# Side-chain replacements in a minibinder designed against a polyketide cyclase

Target (polyketide cyclase): MGGRFEGTVDIDRPVAEVFAFLANGENDRRFSPRVLEMAKRTDGPTGVGTVYASTVKDAGMKTRREFRITAFDPPGRIRWTEISKNLVTAEGGYDLEPVPGGGTRLRVFNDLEGHGVGKLLVGLALSAARKDADAFARRIKRAVEAS

Starting binder (73 residues): SAEQLRKDIQFLLKATQKILPQPPPDEIAKIKYAQRSIKALKKMLKYGVTEEEADRTAQELLDYYEELKREEQ

Folding the sequences together gives this model.
């Protein structure tokens, strides 16, 4: 049980540059203020099968999350799925396409799923995320353009 | 485990209570949902529940929230 939220933004950088920024999952801290730590658990460059582990602060509590990359198609597509056990889990992705003038259109989306008693939280989480989705996309834009 | 379920319920209670301070008018469904959820979570902590009972209650509350949102449309 769950649902999707998504945001879209135009970034004033070439698509390959935006992709490279997003492909380094350690950059997530630069636009996701609740992410306290992010580290790659697998060796080598990001690709299909890469695992990232993060510590996220929610409601004053720290939660460990792990995500596996499930699609990695430079310069336009990244997908991930959560492999950690949590009350609400996420999977999602980035879609990038060049736009006239040399910029990039980014779509970021996440599908949230609530598990067991966590179903109580997923509706609230989706409602909050949908309200914040455009602002989240704009935070990515700012982080990429400041890098 | 029963200990982990209790911790999960406590986390949910804390998170849900943060919703309540001051709703704008367009959040009435969210507030009604939060109030009923808080009541249910407090009962779970007081009397204990199995994982199966907690899952069923959580599903019923989520269904209630979706009904409230449809009524706002």
């Amino acid at each position: 049980m769950g649902g999707r939220f998504e945001g879209t933004v135009d970034i004033d950088r070439p698509v390959a540059e935006v992709f490279a920024f997003l492909a380094n999952g350690e950059n997530d801290r630069r636009f996701s203020p609740r992410v306290l730590e992010m580290a790659k658990r697998t060796d080598g460059p990001t690709g299909v099968g890469t695992v990232y582990a993060s510590t996220v602060k929610d409601a004053g509590m720290k939660t460990r999350r792990e995500f596996r990359i499930t699609a990695f198609d430079p310069p336009g597509r990244i997908r991930w799925t959560e492999i950690s056990k949590n009350l609400v889990t996420a999977e999602g992705g980035y879609d990038l396409e060049p736009v006239p003038g040399g910029g990039t259109r980014l779509r970021v989306f996440n599908d949230l799923e609530g598990h067991g008693v966590g179903k109580l939280l997923v509706g609230l989480a989706l409602s909050a995320a949908r309200k914040d989705a455009d602002a989240f996309a704009r935070r990515i834009k700012r982080a990429v353009e400041a890098s | 485990s029963a200990e982990q379920l209790r911790k999960d319920i406590q986390f949910l209670l804390k998170a849900t209570q943060k919703i309540l301070p001051q709703p704008p008018p367009d959040e009435i469904a969210k507030i009604k949902y939060a109030q009923r959820s808080i009541k249910a979570l407090k009962k779970m902590l007081k009397y204990g529940v199995t994982e199966e009972e907690a899952d069923r209650t959580a599903q019923e509350l989520l269904d209630y929230y979706e009904e409230l949102k449809r009524e706002e449309q």

The site centred on a largely nonpolar helical stretch of the target, comprising V117, L120, L121 and L124, with positive charges at K119 and K131. Target M61, on a strand, and L87, in a loop, extended this surface. In the starting design, binder helix 1 lay against M61, L87, V117, L121 and L124, helix 2 met L120 and L124, and helix 3 ran past V117, K119 and L120. Binder E27 reached from a loop to form a salt bridge with target K131.

All structures, and the effect of every replacement, were inferred from computational predictions rather than measured. Each mutant was made from and compared with the baseline, meaning the best design up to that point, and all replacements were in the binder.

## 1. A to W at position 58

This replacement in helix 3 was disfavored by the calculation. Binder A58 had rested against target V117 and K119, whereas the mutant could not be placed reliably on the target. The large indole ring probably needed more room than this part of the interface offered.

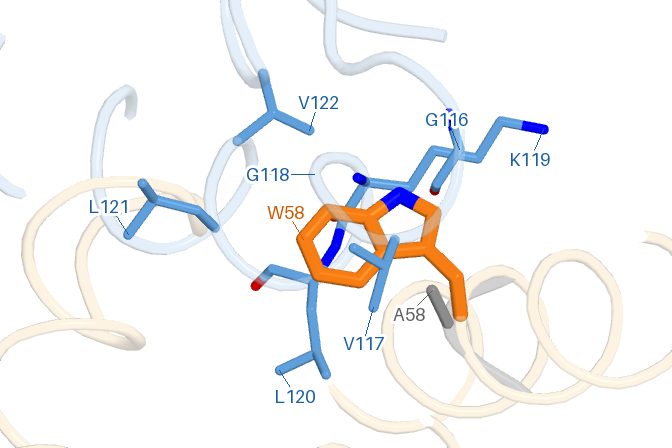
A to W at position 58, overlaid on the baseline pose near target V117, K119 and L120, with the old side chain in gray, the new one in orange and target residues in blue. Each close-up shows one of several predicted models, with close polar atoms joined by dashes; the text goes by what most predictions agree on, which may be fewer bonds.

## 2. A to K at position 58 and L to F at position 61

The calculation disfavored this pair. Binder A58 had contacted target V117 and K119, and binder L61 had contacted L120, but no dependable arrangement emerged for the mutant. The new lysine may have been repelled by K119, or the phenyl ring may have crowded L120; the two effects could not be separated.

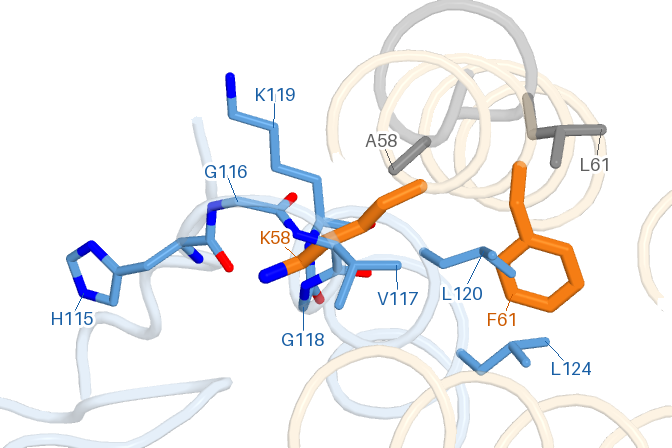
A to K at position 58 and L to F at position 61, overlaid on the baseline pose near target V117, K119 and L120.

## 3. A to D at position 58

Aspartate was also disfavored, and the binder's placement became uncertain. Although an acid might have been expected to pair with target K119, the original alanine also lay against nonpolar V117. The cost of stripping water from a short, charged side chain plausibly outweighed any attraction.

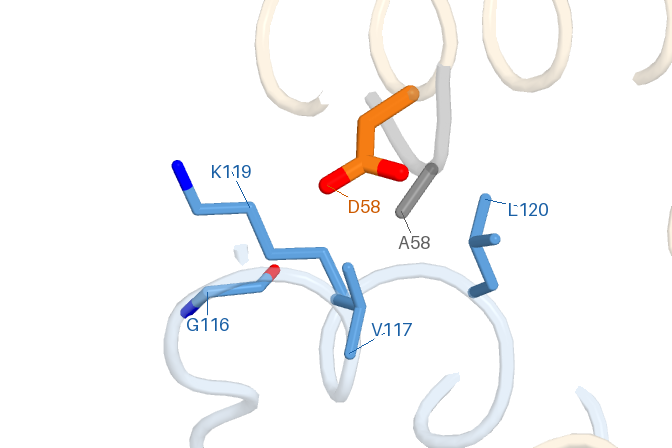
A to D at position 58, with target G116, V117, K119 and L120.

## 4. I to Y at position 9 and A to L at position 15

Together, these helix 1 replacements were disfavored. Binder I9 had only grazed target V117, as A15 had target A59. Enlarging both left no trustworthy model of the complex, so contacts could not show which was responsible. A light contact does not necessarily mean that there is room for a larger group.

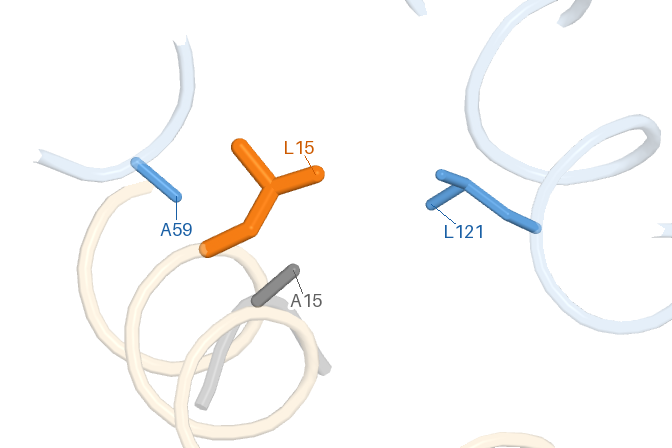
A to L at position 15, superimposed on the baseline pose beside target A59 and L121.

## 5. L to W at position 12 and T to L at position 16

The calculation favored the baseline over this mutant, whose position on the target was unresolved. Binder L12 had nestled among target L87, V117 and L121, while T16 had made no consistent contact. Tryptophan in an already enclosed position was the likelier cause, although it was not tested alone.

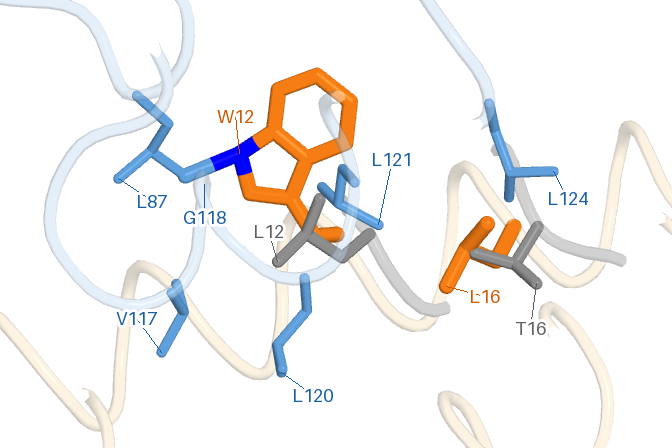
L to W at position 12 and T to L at position 16, with target L87, V117, L121 and L124.

## 6. F to D at position 11 and D to I at position 26

This combination was disfavored and gave no well-defined complex. Binder F11 had leaned on target M61, and D26 had lain just within reach of K131. Putting a charge beside methionine and removing an acid near lysine could each have contributed.

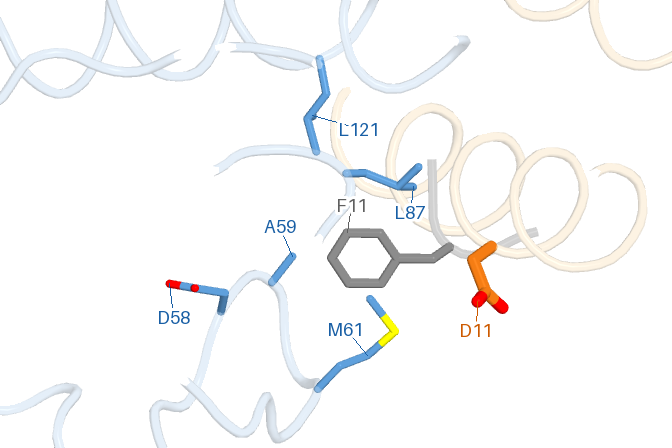
F to D at position 11, with target D58, M61 and L87.

## 7. F to W at position 11 and A to S at position 58

These two replacements were disfavored by the calculation. The original residues had touched separate nonpolar spots, F11 at target M61 and A58 at V117, next to K119. The mutant's contacts could not be assigned with confidence, leaving both the bulk of tryptophan and the polarity of serine as possible explanations.

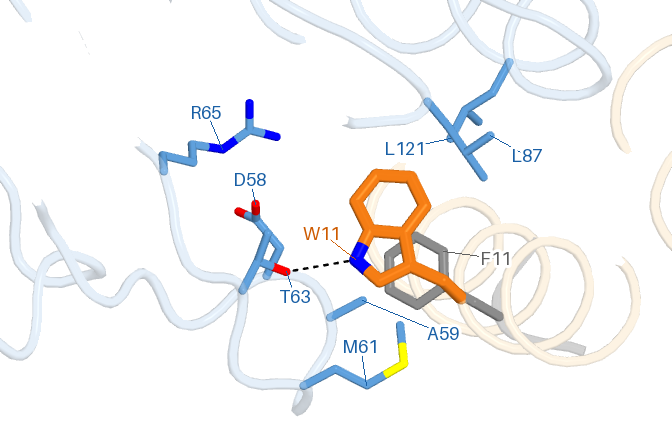
F to W at position 11, with target M61, T63 and L87.

## 8. F to N at position 11 and E to D at position 27

The calculation neither favored nor disfavored this mutant, and the starting design remained the baseline. Binder N11 contacted target M61 as phenylalanine had, and D27 preserved the salt bridge to K131, though binder I19 lost touch with L124. Position 11 thus appeared not to require an aromatic ring, and a shorter acid seemed adequate at position 27.

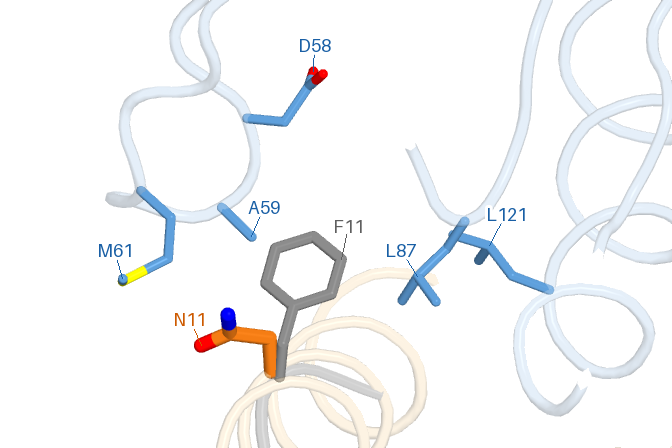
F to N at position 11, with target A59, M61 and L87.

## 9. I to E at position 9 and L to K at position 41

Introducing these two charges was disfavored. Binder I9 had brushed target V117 and L41 had sat against L120, whereas the mutant had no reliable placement. Either charged group may have been poorly accommodated beside a hydrocarbon side chain, which offers nothing to replace lost water.

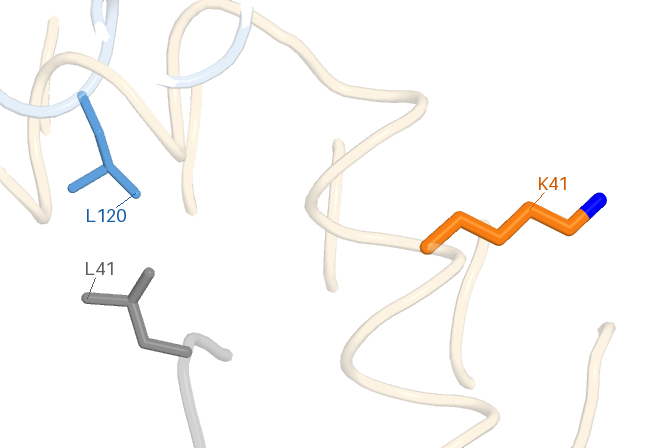
L to K at position 41, overlaid on the baseline pose beside target L120.

## 10. T to L at position 16 and A to V at position 58

This pair was strongly favored by the calculation and became the baseline. Binder V58 kept alanine's contacts with target V117 and K119 and added L120. Binder L16 lightly touched target L121 and L124, where threonine had made no lasting contact. Elsewhere, binder K30 gained a hydrogen bond to target S127 and L62 reached K119, while binder L12, I19 and A54 lost contact with L87, L124 and V117, respectively.

A modest increase in nonpolar bulk probably improved the fit around the target helix. The contacts pointed more to valine than to leucine, but neither replacement was isolated.

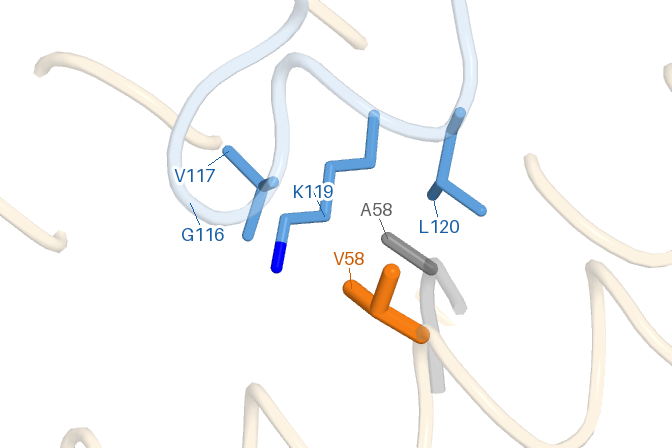
A to V at position 58, with target V117, K119 and L120.

## 11. L to I at position 41

Isoleucine here was strongly disfavored. Binder L41 had pressed against target L120 from helix 2, and its isomer yielded no convincing bound arrangement. Because the two are alike in size and hydrophobicity, shape was the likely cause: branching next to the backbone changes a side chain's reach and suits a helix less well.

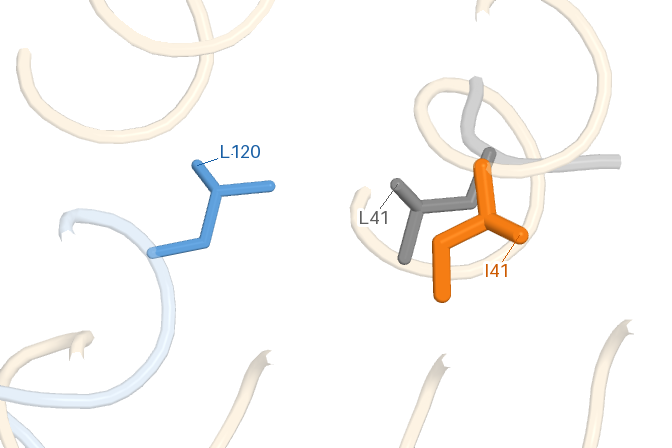
L to I at position 41, superimposed on the baseline pose next to target L120.

## 12. L to M at position 5 and E to A at position 27

The calculation disfavored this mutant by a wide margin. Binder L5 had made glancing contact with target V117, and E27 had formed the salt bridge with K131; neither new residue engaged the target consistently. Loss of the charge pair was the more plausible cause and agreed with the tolerance of aspartate in mutant 8, although methionine could have contributed.

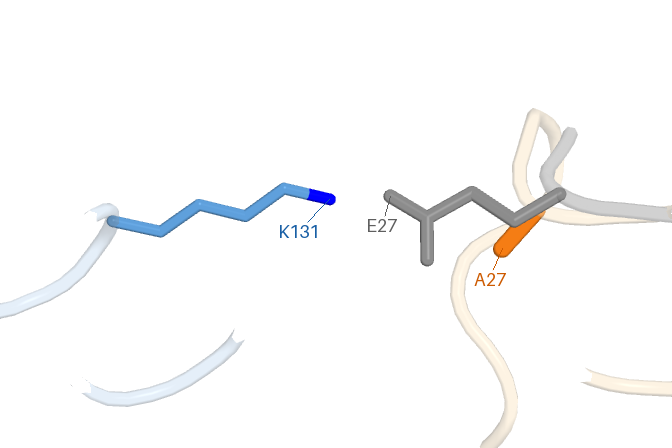
E to A at position 27, with target K131.

## 13. L to V at position 12

Valine was favored and was carried forward. Like the leucine before it, binder V12 contacted target V117, L120 and L121, and binder A15 and L16 now settled against L121 as well. The shorter side chain may have let the next turn of helix 1 sit more snugly, consistent with the poor result for the mutant carrying tryptophan here.

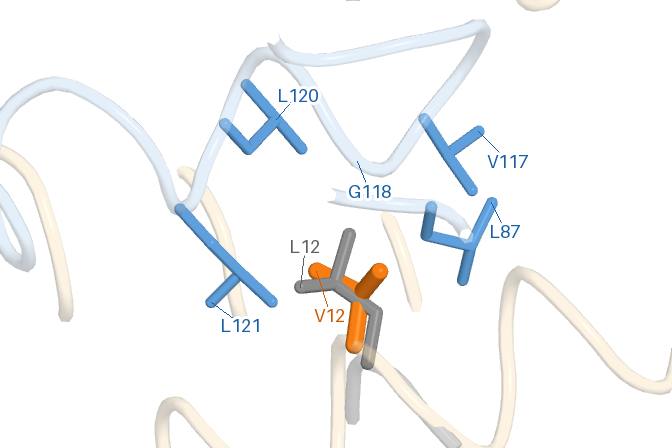
L to V at position 12, with target V117, L120 and L121.

## 14. A to I at position 15

The calculation was indifferent to this replacement, and alanine was retained. Binder I15 kept the contact with target L121 and added one with M61. There was evidently room for a larger group in this baseline, but the extra contact brought no predicted advantage.

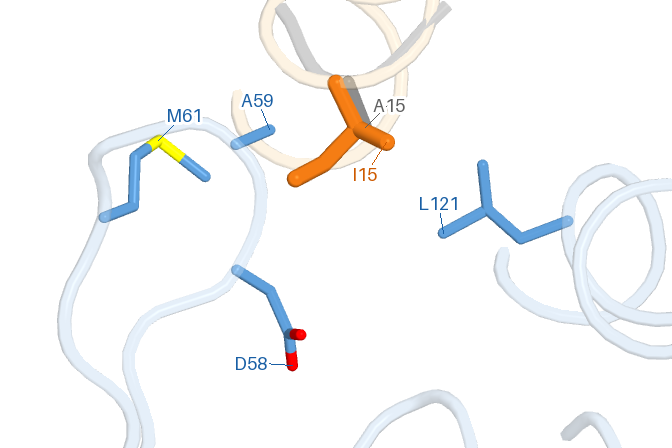
A to I at position 15, with target A59, M61 and L121.

## 15. P to F at position 23 and V to L at position 58

The calculation favored this mutant, and both replacements entered the baseline. Binder P23, in a loop, had made no regular contact, whereas F23 lay against target L124. Binder L58 kept V117 and L120 but no longer contacted K119. In addition, binder D8 met target V117 and Y65 met L124.

Fuller burial of L124 by two aromatic rings was one reasonable explanation. Leucine, which suits a helix better than valine, may also have helped, and the gain could not be apportioned.

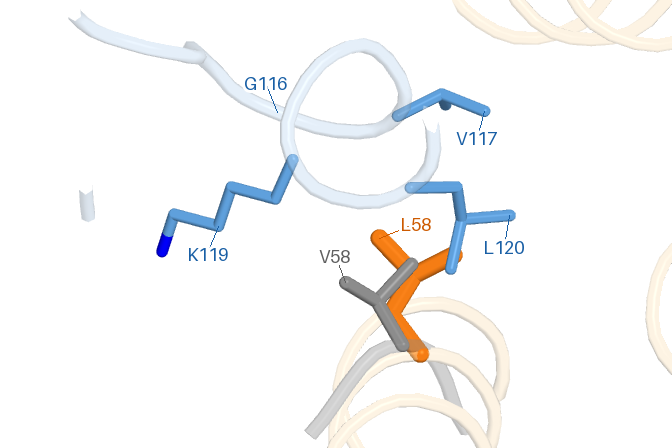
V to L at position 58, with target V117, K119 and L120.

## 16. F to V at position 11 and S to V at position 37

This pair came out about level with the baseline and was not kept. Binder V11 maintained phenylalanine's contacts with target M61 and L87, again suggesting that the ring was dispensable. Binder V37 made fuller contact with target L120 than serine had, but V12 lost its own contact with that residue, so the changes may have offset each other.

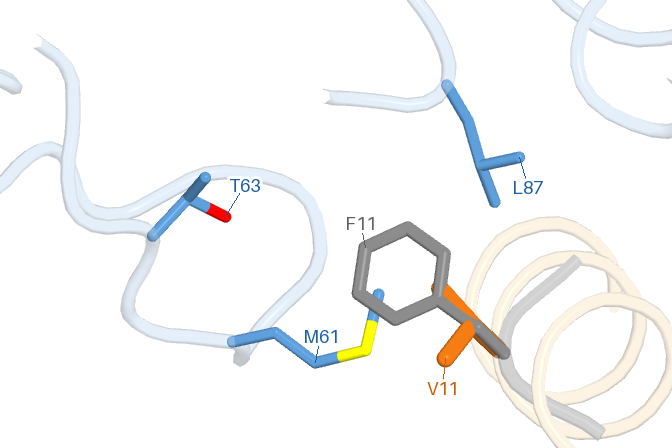
F to V at position 11, with target M61, T63 and L87.

## 17. Y to R at position 33

Arginine at this helix 2 position was disfavored. Binder Y33 had covered target L120 and L124 while hydrogen bonding to the L120 backbone; R33 merely skimmed L124. Binder Y65 shifted from L124 to L120, and binder D8 and L62 lost their contacts with V117 and L120, respectively. Tyrosine seemed to suit this spot by combining a flat nonpolar face with a well-placed hydroxyl, which a flexible, charged chain did not reproduce.

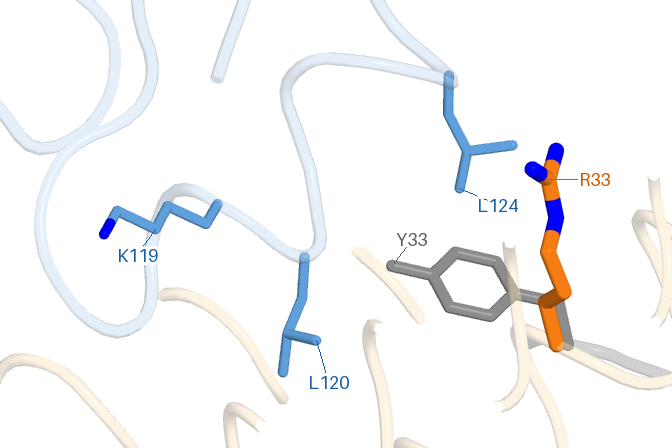
Y to R at position 33, with target K119, L120 and L124.

## 18. K to F at position 14

Neither residue was clearly favored over the other, so lysine stayed. Both binder K14 and F14 rested on target M61. The hydrocarbon portion of lysine may already have supplied what this contact needed.

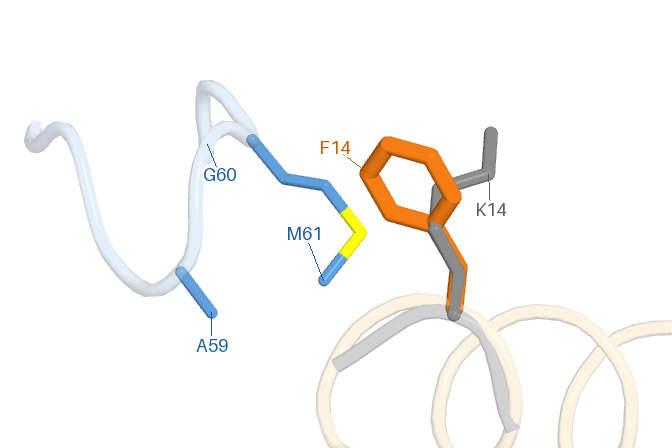
K to F at position 14, with target A59, G60 and M61.

## 19. I to M at position 9 and V to I at position 12

The calculation showed no clear preference, and the baseline was unchanged. Binder M9 contacted target V117 as isoleucine had. Binder I12 added target L87 and G118 to valine's contacts, but binder L16 parted from L121 and L62 from L120. Local gains may therefore have been balanced by losses elsewhere.

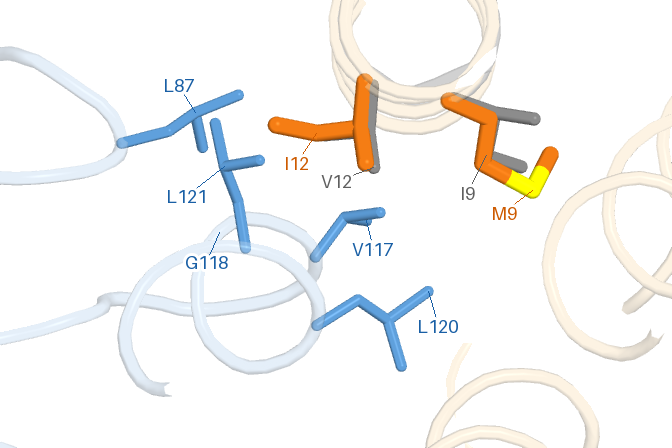
V to I at position 12 and I to M at position 9, with target L87, V117, G118 and L121.

## Final design and interface requirements

The best design overall was mutant 15: SAEQLRKDIQFVLKALQKILPQFPPDEIAKIKYAQRSIKALKKMLKYGVTEEEADRTLQELLDYYEELKREEQ

It carried L to V at position 12, T to L at position 16, P to F at position 23 and A to L at position 58, the last by way of valine. The calculation strongly favored it over the starting design, and its interface was predicted with confidence.

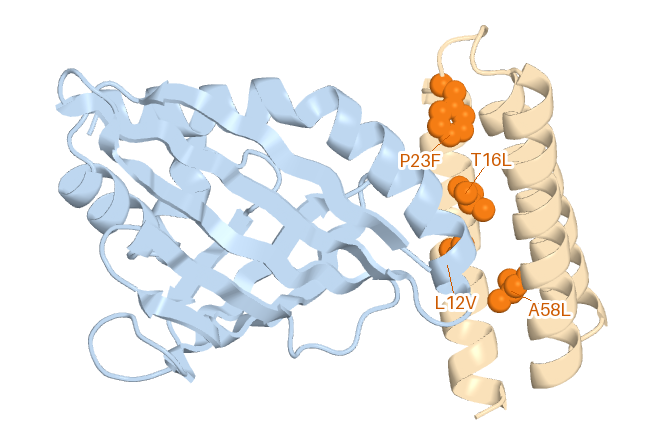
The final complex, with the target in pale blue, the binder in pale orange and side chains that differ from the start as orange spheres.

The predictions favored a binder that surrounded target V117, L120, L121 and L124 with closely fitted nonpolar groups. This meant valine or isoleucine at binder position 12, leucine rather than isoleucine at 41, and tyrosine at 33, which also hydrogen bonded to the target backbone. Valine or leucine at 58, leucine at 16 and phenylalanine at 23 were supported as members of favored pairs. An acid at 27, facing target K131, appeared worth preserving. Binder positions 11, 14 and 15, near target M61, were more permissive, though no replacement there gave a predicted gain.

The predictions argued against tryptophan or aspartate at 58 and arginine at 33. Less directly, paired replacements cautioned against large aromatic groups at 9 and 12, and against charges at 9, 11 and 41, where the binder faced nonpolar target side chains.